# Substitutions in a minibinder against YgiN

The target was the putative quinol monooxygenase YgiN from Planctomycetia: MIHVIATITLHPGVREPYLEVFRWVTPLVRAEAGCIEYQATIDVPTTIAVQDGPHDNVVTVVEKWESVEALYAHSATSHMTEYREKVKNFVTGVKLVVSQAAF

The starting design was an 85-residue minibinder: SRLALVRQVDQFVRNLDDDLSPGQRAVLQKTKDVLAQVQNEKDKDSAEYDRKFKQLMRLAALLISYVWFPEKVTPEQVAAALAEP

Modelled complex:
């Protein structure tokens, strides 16, 4: 089992139309072989001094996959190809962390 | 299942019709070659199937990264992928 944190950075003001596309793709991703969790999240304002943000142009995607191979195949699905086309003009950056339980 | 993951990669390579650079086309062809080897392996419990299956999935991920984020893919990554038997 692996954890994935995807940080999606967007152009200013386009988070809502981006999330509309993400809402459409989410059930398709959740139905994939090896998908355990897949959820878009948005920043919550806090008073925690070390919090990076809140950012109104970022979506953080929280995921769990059965294997790295399932994650690789996820990238190759037709709905992810369609997702990339639909969001290409919204997205300015993607950062991916892929990790496993340290203990 | 591994068969479901292989089918997803198969669909991807069949539908990829972008105007590819020579390097991207080389990785696509390598991916198709390994896909055929995986699909033709009769013993899907063998260590050789396991090795080829994992190679296929790495190639698919590299190809997608190379098509959508070409600036994130290094020549060393491409060379290593093409050189793996």
């Amino acid at each position: 089992m692996i954890h994935v944190i995807a940080t999606i950075t967007l152009h200013p003001g386009v988070r809502e139309p981006y999330l509309e596309v993400f809402r459409w793709v989410t059930p398709l991703v959740r139905a994939e072989a090896g998908c355990i969790e897949y959820q878009a999240t948005i920043d919550v304002p806090t008073t925690i001094a070390v919090q990076d943000g809140p950012h109104d142009n970022v979506v953080t995607v929280v995921e769990k996959w059965e294997s790295v191979e399932a994650l690789y195949a996820h990238s190759a699905t037709s709905h992810m190809t369609e997702y990339r086309e639909k969001v290409k003009n919204f997205v300015t950056g993607v950062k991916l962390v892929v990790s496993q339980a340290a203990f | 299942s591994r068969l479901a993951l292989v089918r997803q990669v198969d669909q991807f390579v069949r539908n990829l019709d972008d105007d590819l650079s020579p390097g991207q086309r080389a990785v696509l062809q390598k991916t198709k070659d390994v896909l055929a080897q995986v699909q033709n392996e009769k013993d899907k419990d063998s260590a050789e199937y396991d090795r080829k299956f994992k190679q296929l999935m790495r190639l698919a991920a590299l190809l997608i990264s190379y098509v959508w984020f070409p600036e994130k893919v290094t020549p060393e990554q491409v060379a290593a992928a093409l050189a793996e038997p």

The site on the target comprised the helical residues E69, A70, Y72, A73, S75, A76, T81, R84 and E85, with A33, S67 and T77 in loops. The binder faced it with L5, Q8 and F12 from helix 1 and F53, M57, A61, I64 and W68 from helix 3. All structures and outcomes here are model predictions, untested by experiment.

## L5P and R58G

Binder L5 lay against target E69, A70 and A73, while binder R58 only grazed target Y72. Replacing them with proline and glycine left predicted binding about the same, and the starting design was retained.

P5 touched only target A73, and G58 stayed marginal. Elsewhere, binder F12, M57 and W68 lost target A76, E69 and E85 respectively, while binder I64 gained target R84. The contacts do not explain why these losses cost so little.

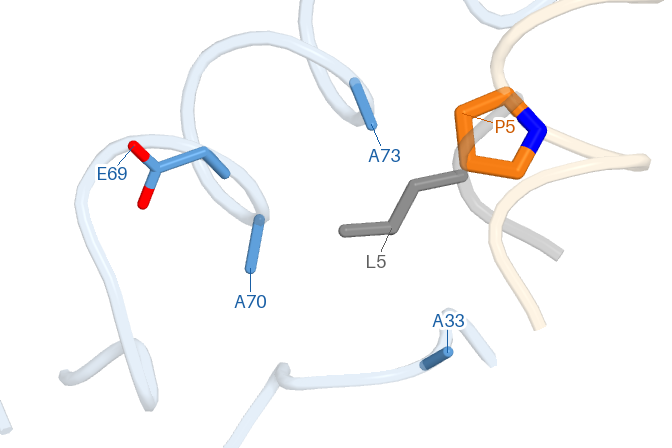
L5P is shown near target A33, E69, A70 and A73, with the old side chain gray, the new one orange and target residues blue. In every panel, a dashed line is a polar contact in that particular model; a bond that most other predictions lack is treated as absent in the text.

## I64V

Binder I64, which rested on target S75 and A76, was shortened to valine. The predicted gain was large, and this candidate became the best design so far. V64 kept the same partners, so the smaller side chain may simply have fitted better where the helices came close.

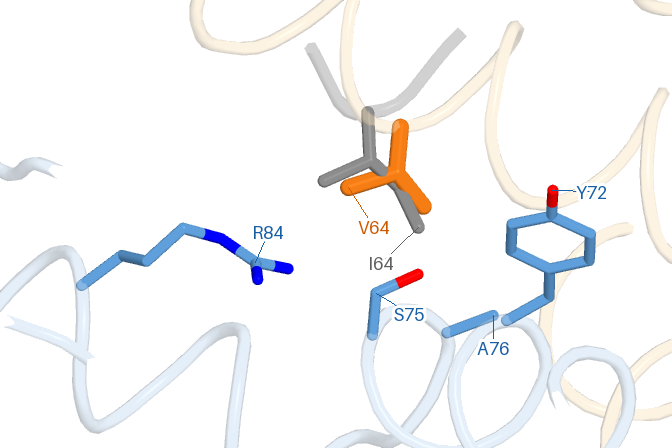
I64V is shown with target Y72, S75, A76 and R84.

## Q8M

Methionine replaced binder Q8, which hydrogen-bonded to the backbone of target A73 and touched A73 and T77. Predicted binding hardly moved, and Q8 stayed. M8 met target E32 and A73, perhaps offsetting the lost hydrogen bond with new packing.

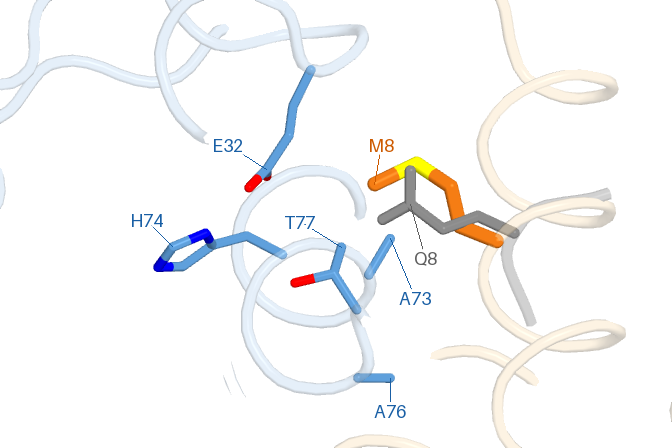
Q8M is shown with target E32, A73, H74, A76 and T77.

## L5F and Q8L

This candidate put phenylalanine at binder L5, then touching target A33, E69, A70 and A73, and leucine at binder Q8, the hydrogen-bond partner of A73. It was far less likely to bind, by the model, and was dropped. The binder could not be placed reliably. Crowding by the ring or loss of the polar contact may have contributed, but neither substitution was tested alone.

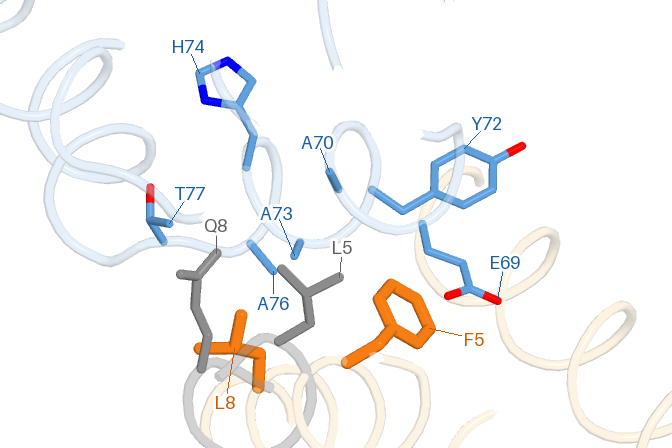
L5F and Q8L are shown with target residues including E69, A70, A73 and T77.

## L5H and F12Y

Binder L5, beside target A33, E69, A70 and A73, became histidine, and binder F12, on target A76, became tyrosine. The pair was predicted to improve binding and was carried forward.

Both new residues kept their predecessors' partners. Binder M57 gained target A73, while binder Q8 lost its hydrogen bond to A73 and binder K54 lost target E69. These shifts offered no clear explanation, and this candidate alone could not assign the credit.

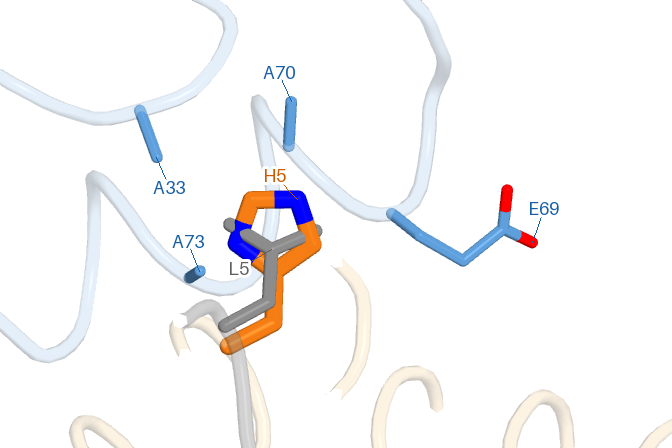
L5H is shown with target A33, E69, A70 and A73.

## R58F and V64F

Phenylalanine replaced both binder R58, at the fringe of target Y72, and binder V64, on target S75 and A76. A large predicted loss followed, and neither was kept.

F58 lay against target Y72, and F64 met target S75, M80 and R84. Binder F69 gained target R84 and V94, binder K54 regained target E69, and binder Q8 lost target T77. Added contacts need not mean a better fit: a ring at position 64 may have disturbed the seating of helix 3.

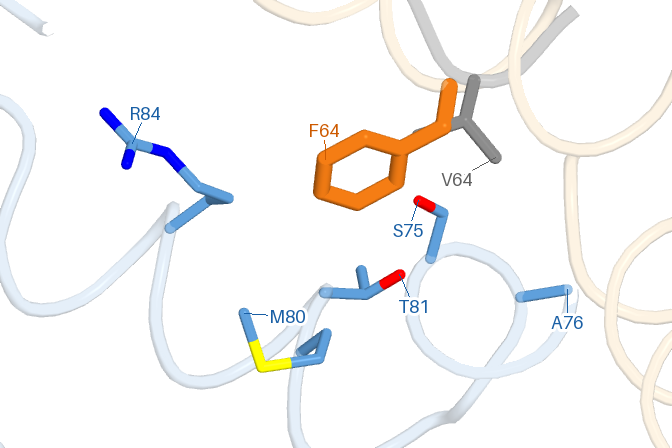
V64F is shown with target S75, A76, M80, T81 and R84.

## S1L

The binder's terminal S1, which only brushed target A33, became leucine. The predicted effect was neutral, so serine remained. L1 reached target A33 and E66, but packing by a probably mobile chain end may be worth little.

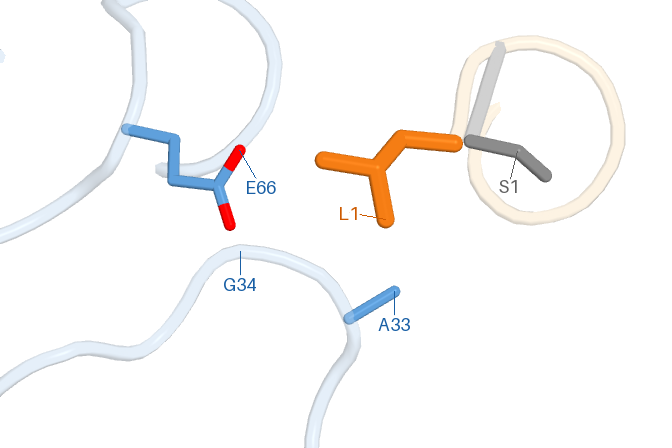
S1L is shown with target A33, G34 and E66.

## W68Q

Binder W68, lying across target R84 and E85, became glutamine. This was predicted to impair binding, and tryptophan stayed. Q68 touched only R84, and a smaller, neutral side chain probably offered nothing to make up for the broad indole surface.

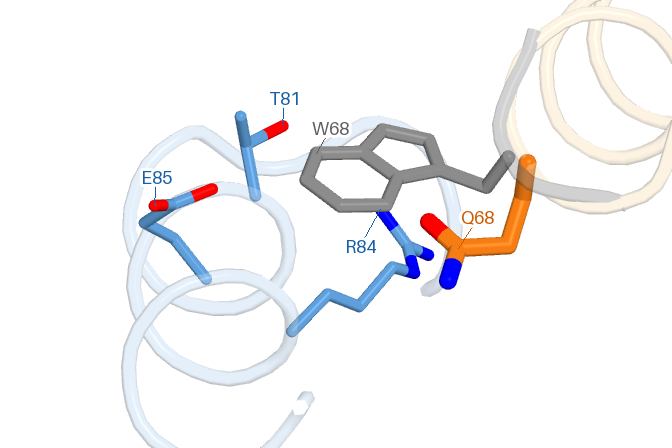
W68Q is shown with target T81, R84 and E85.

## R25E

R25, in binder helix 2, had no lasting contact with the target and was changed to glutamate. The model found binding about equally likely, and the substitution was left out. E25 also lacked a steady partner, which probably explains why reversing the charge mattered little.

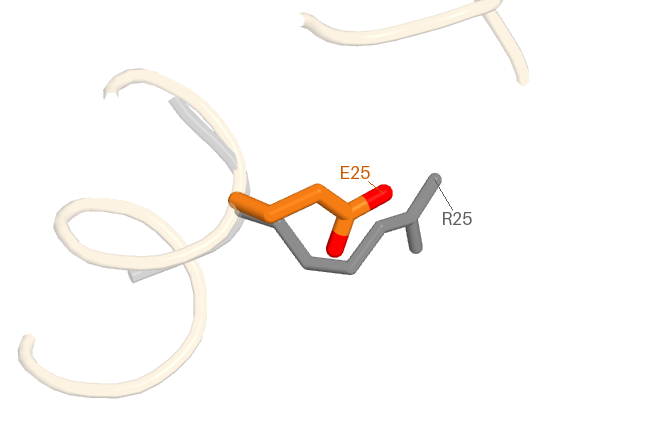
R25E is shown with no target residue near enough to draw.

## R58I

Isoleucine replaced binder R58, which scarcely reached target Y72. The predicted effect was negative, so arginine was retained. I58 was just as peripheral, leaving the loss unexplained by contacts.

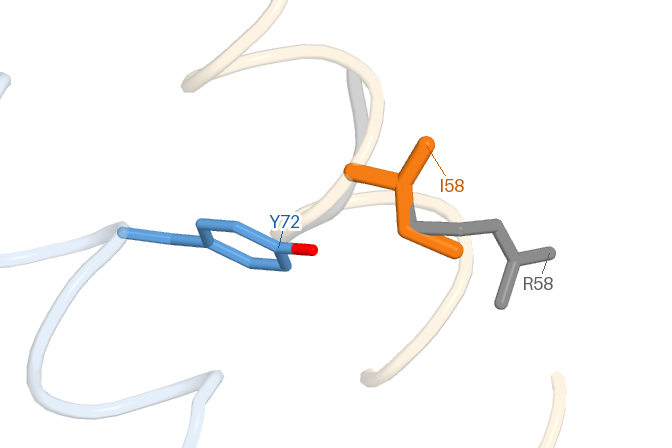
R58I is shown with target Y72.

## Q8P

Binder Q8, by then hydrogen-bonded to the backbone of target A76 and touching A76 and T77, became proline. The result was a predicted gain, making this the best design so far. P8 sat against target A73, A76 and T77. Proline often strains a helix, but here its compact ring may have fitted these small residues well enough to outweigh both that cost and the lost hydrogen bond.

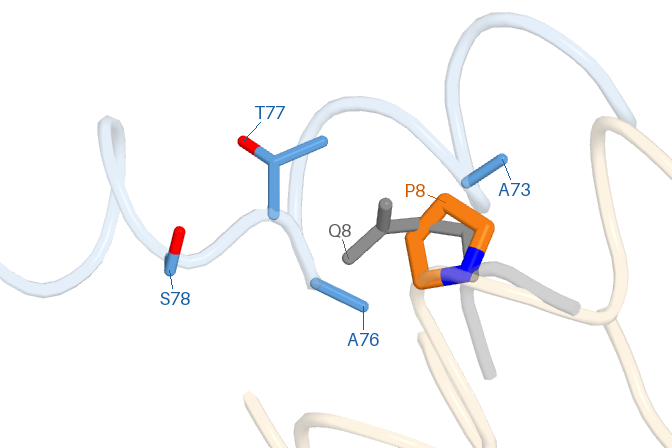
Q8P is shown with target A73, A76, T77 and S78.

## M57Y

Binder M57, nestled among target E69, Y72 and A73, was exchanged for tyrosine. The substitution was predicted to impair binding severely and was discarded. No dependable arrangement of the complex emerged, suggesting that a rigid ring could not fit where flexible methionine had.

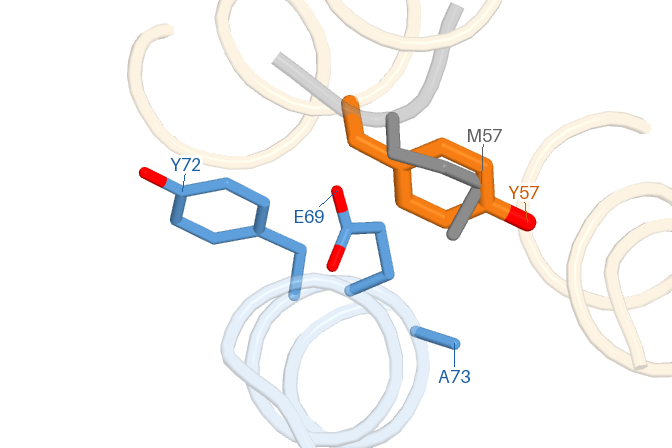
M57Y is shown with target E69, Y72 and A73.

## P8I and W68E

Isoleucine replaced binder P8, on target A73, A76 and T77, and glutamate replaced binder W68, on target R84 and E85. Predicted binding was essentially unchanged, and neither was adopted.

I8 kept proline's partners, E68 formed a salt bridge with target R84, and binder H5 lost target E69. Charge attraction may have compensated for the missing indole.

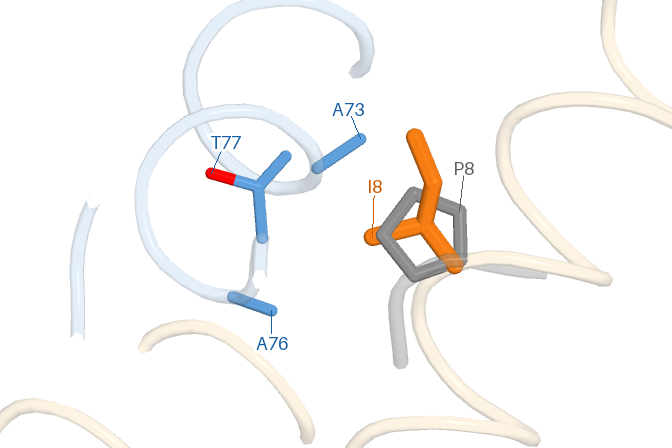
P8I is shown with target A73, A76 and T77.

## Y12F

Binder Y12, against target A76, was returned to phenylalanine. There was no clear predicted gain or loss, and tyrosine stayed. F12 still touched A76, so the hydroxyl seemed dispensable. This pointed to H5 as the source of the earlier paired gain, although P8 had since changed the background.

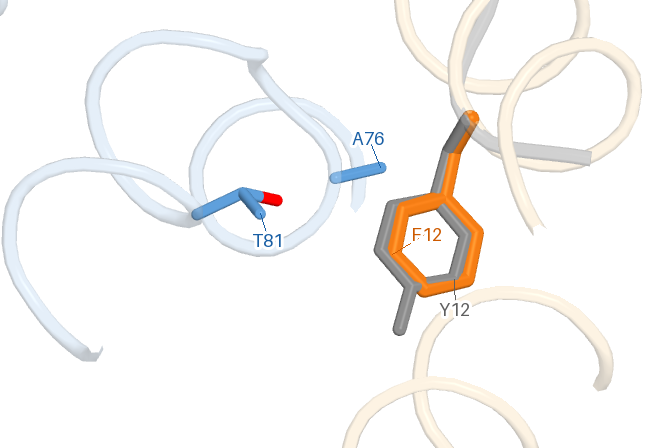
Y12F is shown with target A76 and T81.

## R58V and V64Q

Binder R58, skirting target Y72, became valine, while binder V64, on target S75 and A76, became glutamine. By the model, this candidate was much less likely to bind, and it was set aside.

V58 remained marginal, and Q64 touched target S75 and R84 but not A76. A longer, polar side chain may have suited this spot poorly, though the R58I result suggests that V58 could share the blame.

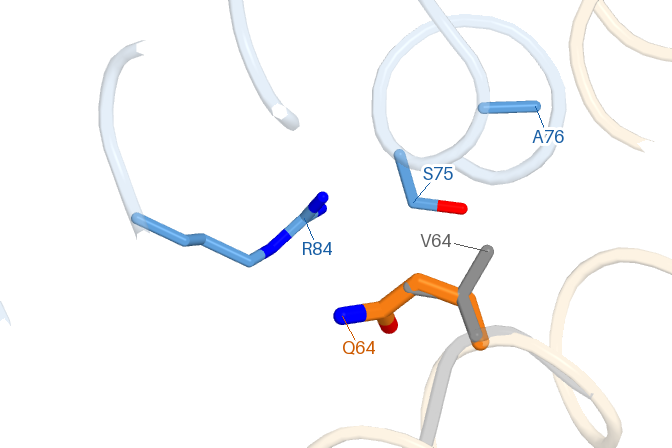
V64Q is shown with target S75, A76 and R84.

## D18K and F53Y

Lysine replaced D18, a binder loop residue without a steady target partner, and tyrosine replaced binder F53, next to target E69. The pair made little predicted difference and was not carried forward.

K18 formed a salt bridge with target E85, and Y53 stayed on E69. Binder H5 lost E69 but hydrogen-bonded to the backbone of target A33. Such polar contacts compete with water, which may have limited their value.

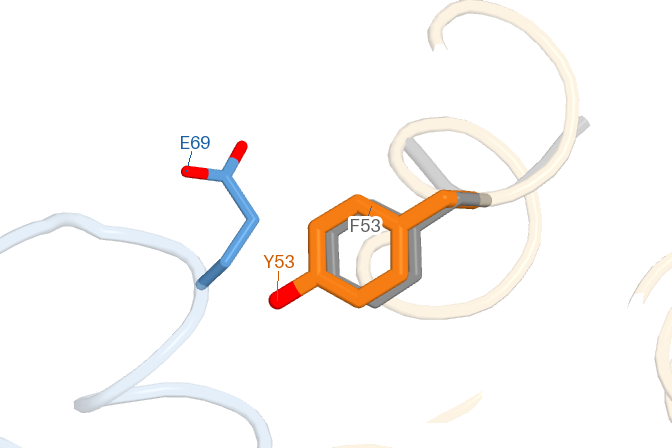
F53Y is shown with target E69.

## W68E

Binder W68, spanning target R84 and E85, became glutamate with no accompanying substitution. Predicted binding stayed about level, and W68 remained. E68 touched R84, this time without a salt bridge. Since glutamine had fared worse, general attraction to the positive arginine may have helped, although the contacts did not distinguish the two.

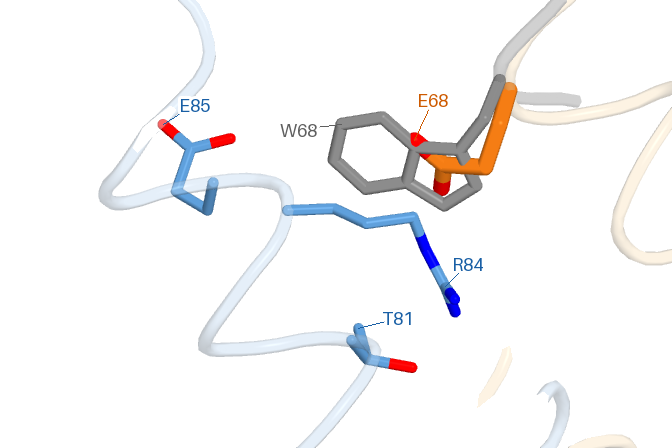
W68E is shown with target T81, R84 and E85.

## The final design

The best design overall carried L5H, Q8P, F12Y and I64V: SRLAHVRPVDQYVRNLDDDLSPGQRAVLQKTKDVLAQVQNEKDKDSAEYDRKFKQLMRLAALLVSYVWFPEKVTPEQVAAALAEP

By the model, it was far more likely to bind than the start, and its interface was predicted with confidence.

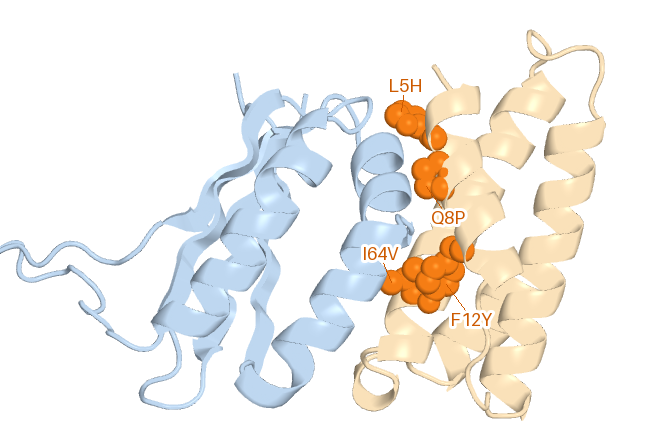
The final complex is shown with the target pale blue, the binder pale orange and side chains that differ from the start as orange spheres.

## What this target wants from a binder

On binder helix 3, the predictions favored a small hydrophobic valine at 64 against target S75 and A76, and flexible methionine at 57 among target E69, Y72 and A73. An aromatic residue at 53 met target E69, and A61, never varied, met target Y72. At 68, tryptophan or glutamate suited target R84.

On helix 1, they favored histidine at 5 near target A33 and A70, compact proline at 8 against target A73, A76 and T77, and either tyrosine or phenylalanine at 12. Isoleucine at 8 was tolerated alongside W68E.

The predictions argued against M57Y, R58I and W68Q and, from paired substitutions only, against larger residues at 64 and L5F with Q8L. Extra contacts from the binder's terminus or loop brought no evident predicted benefit, so close fit along the two helices appeared to matter most.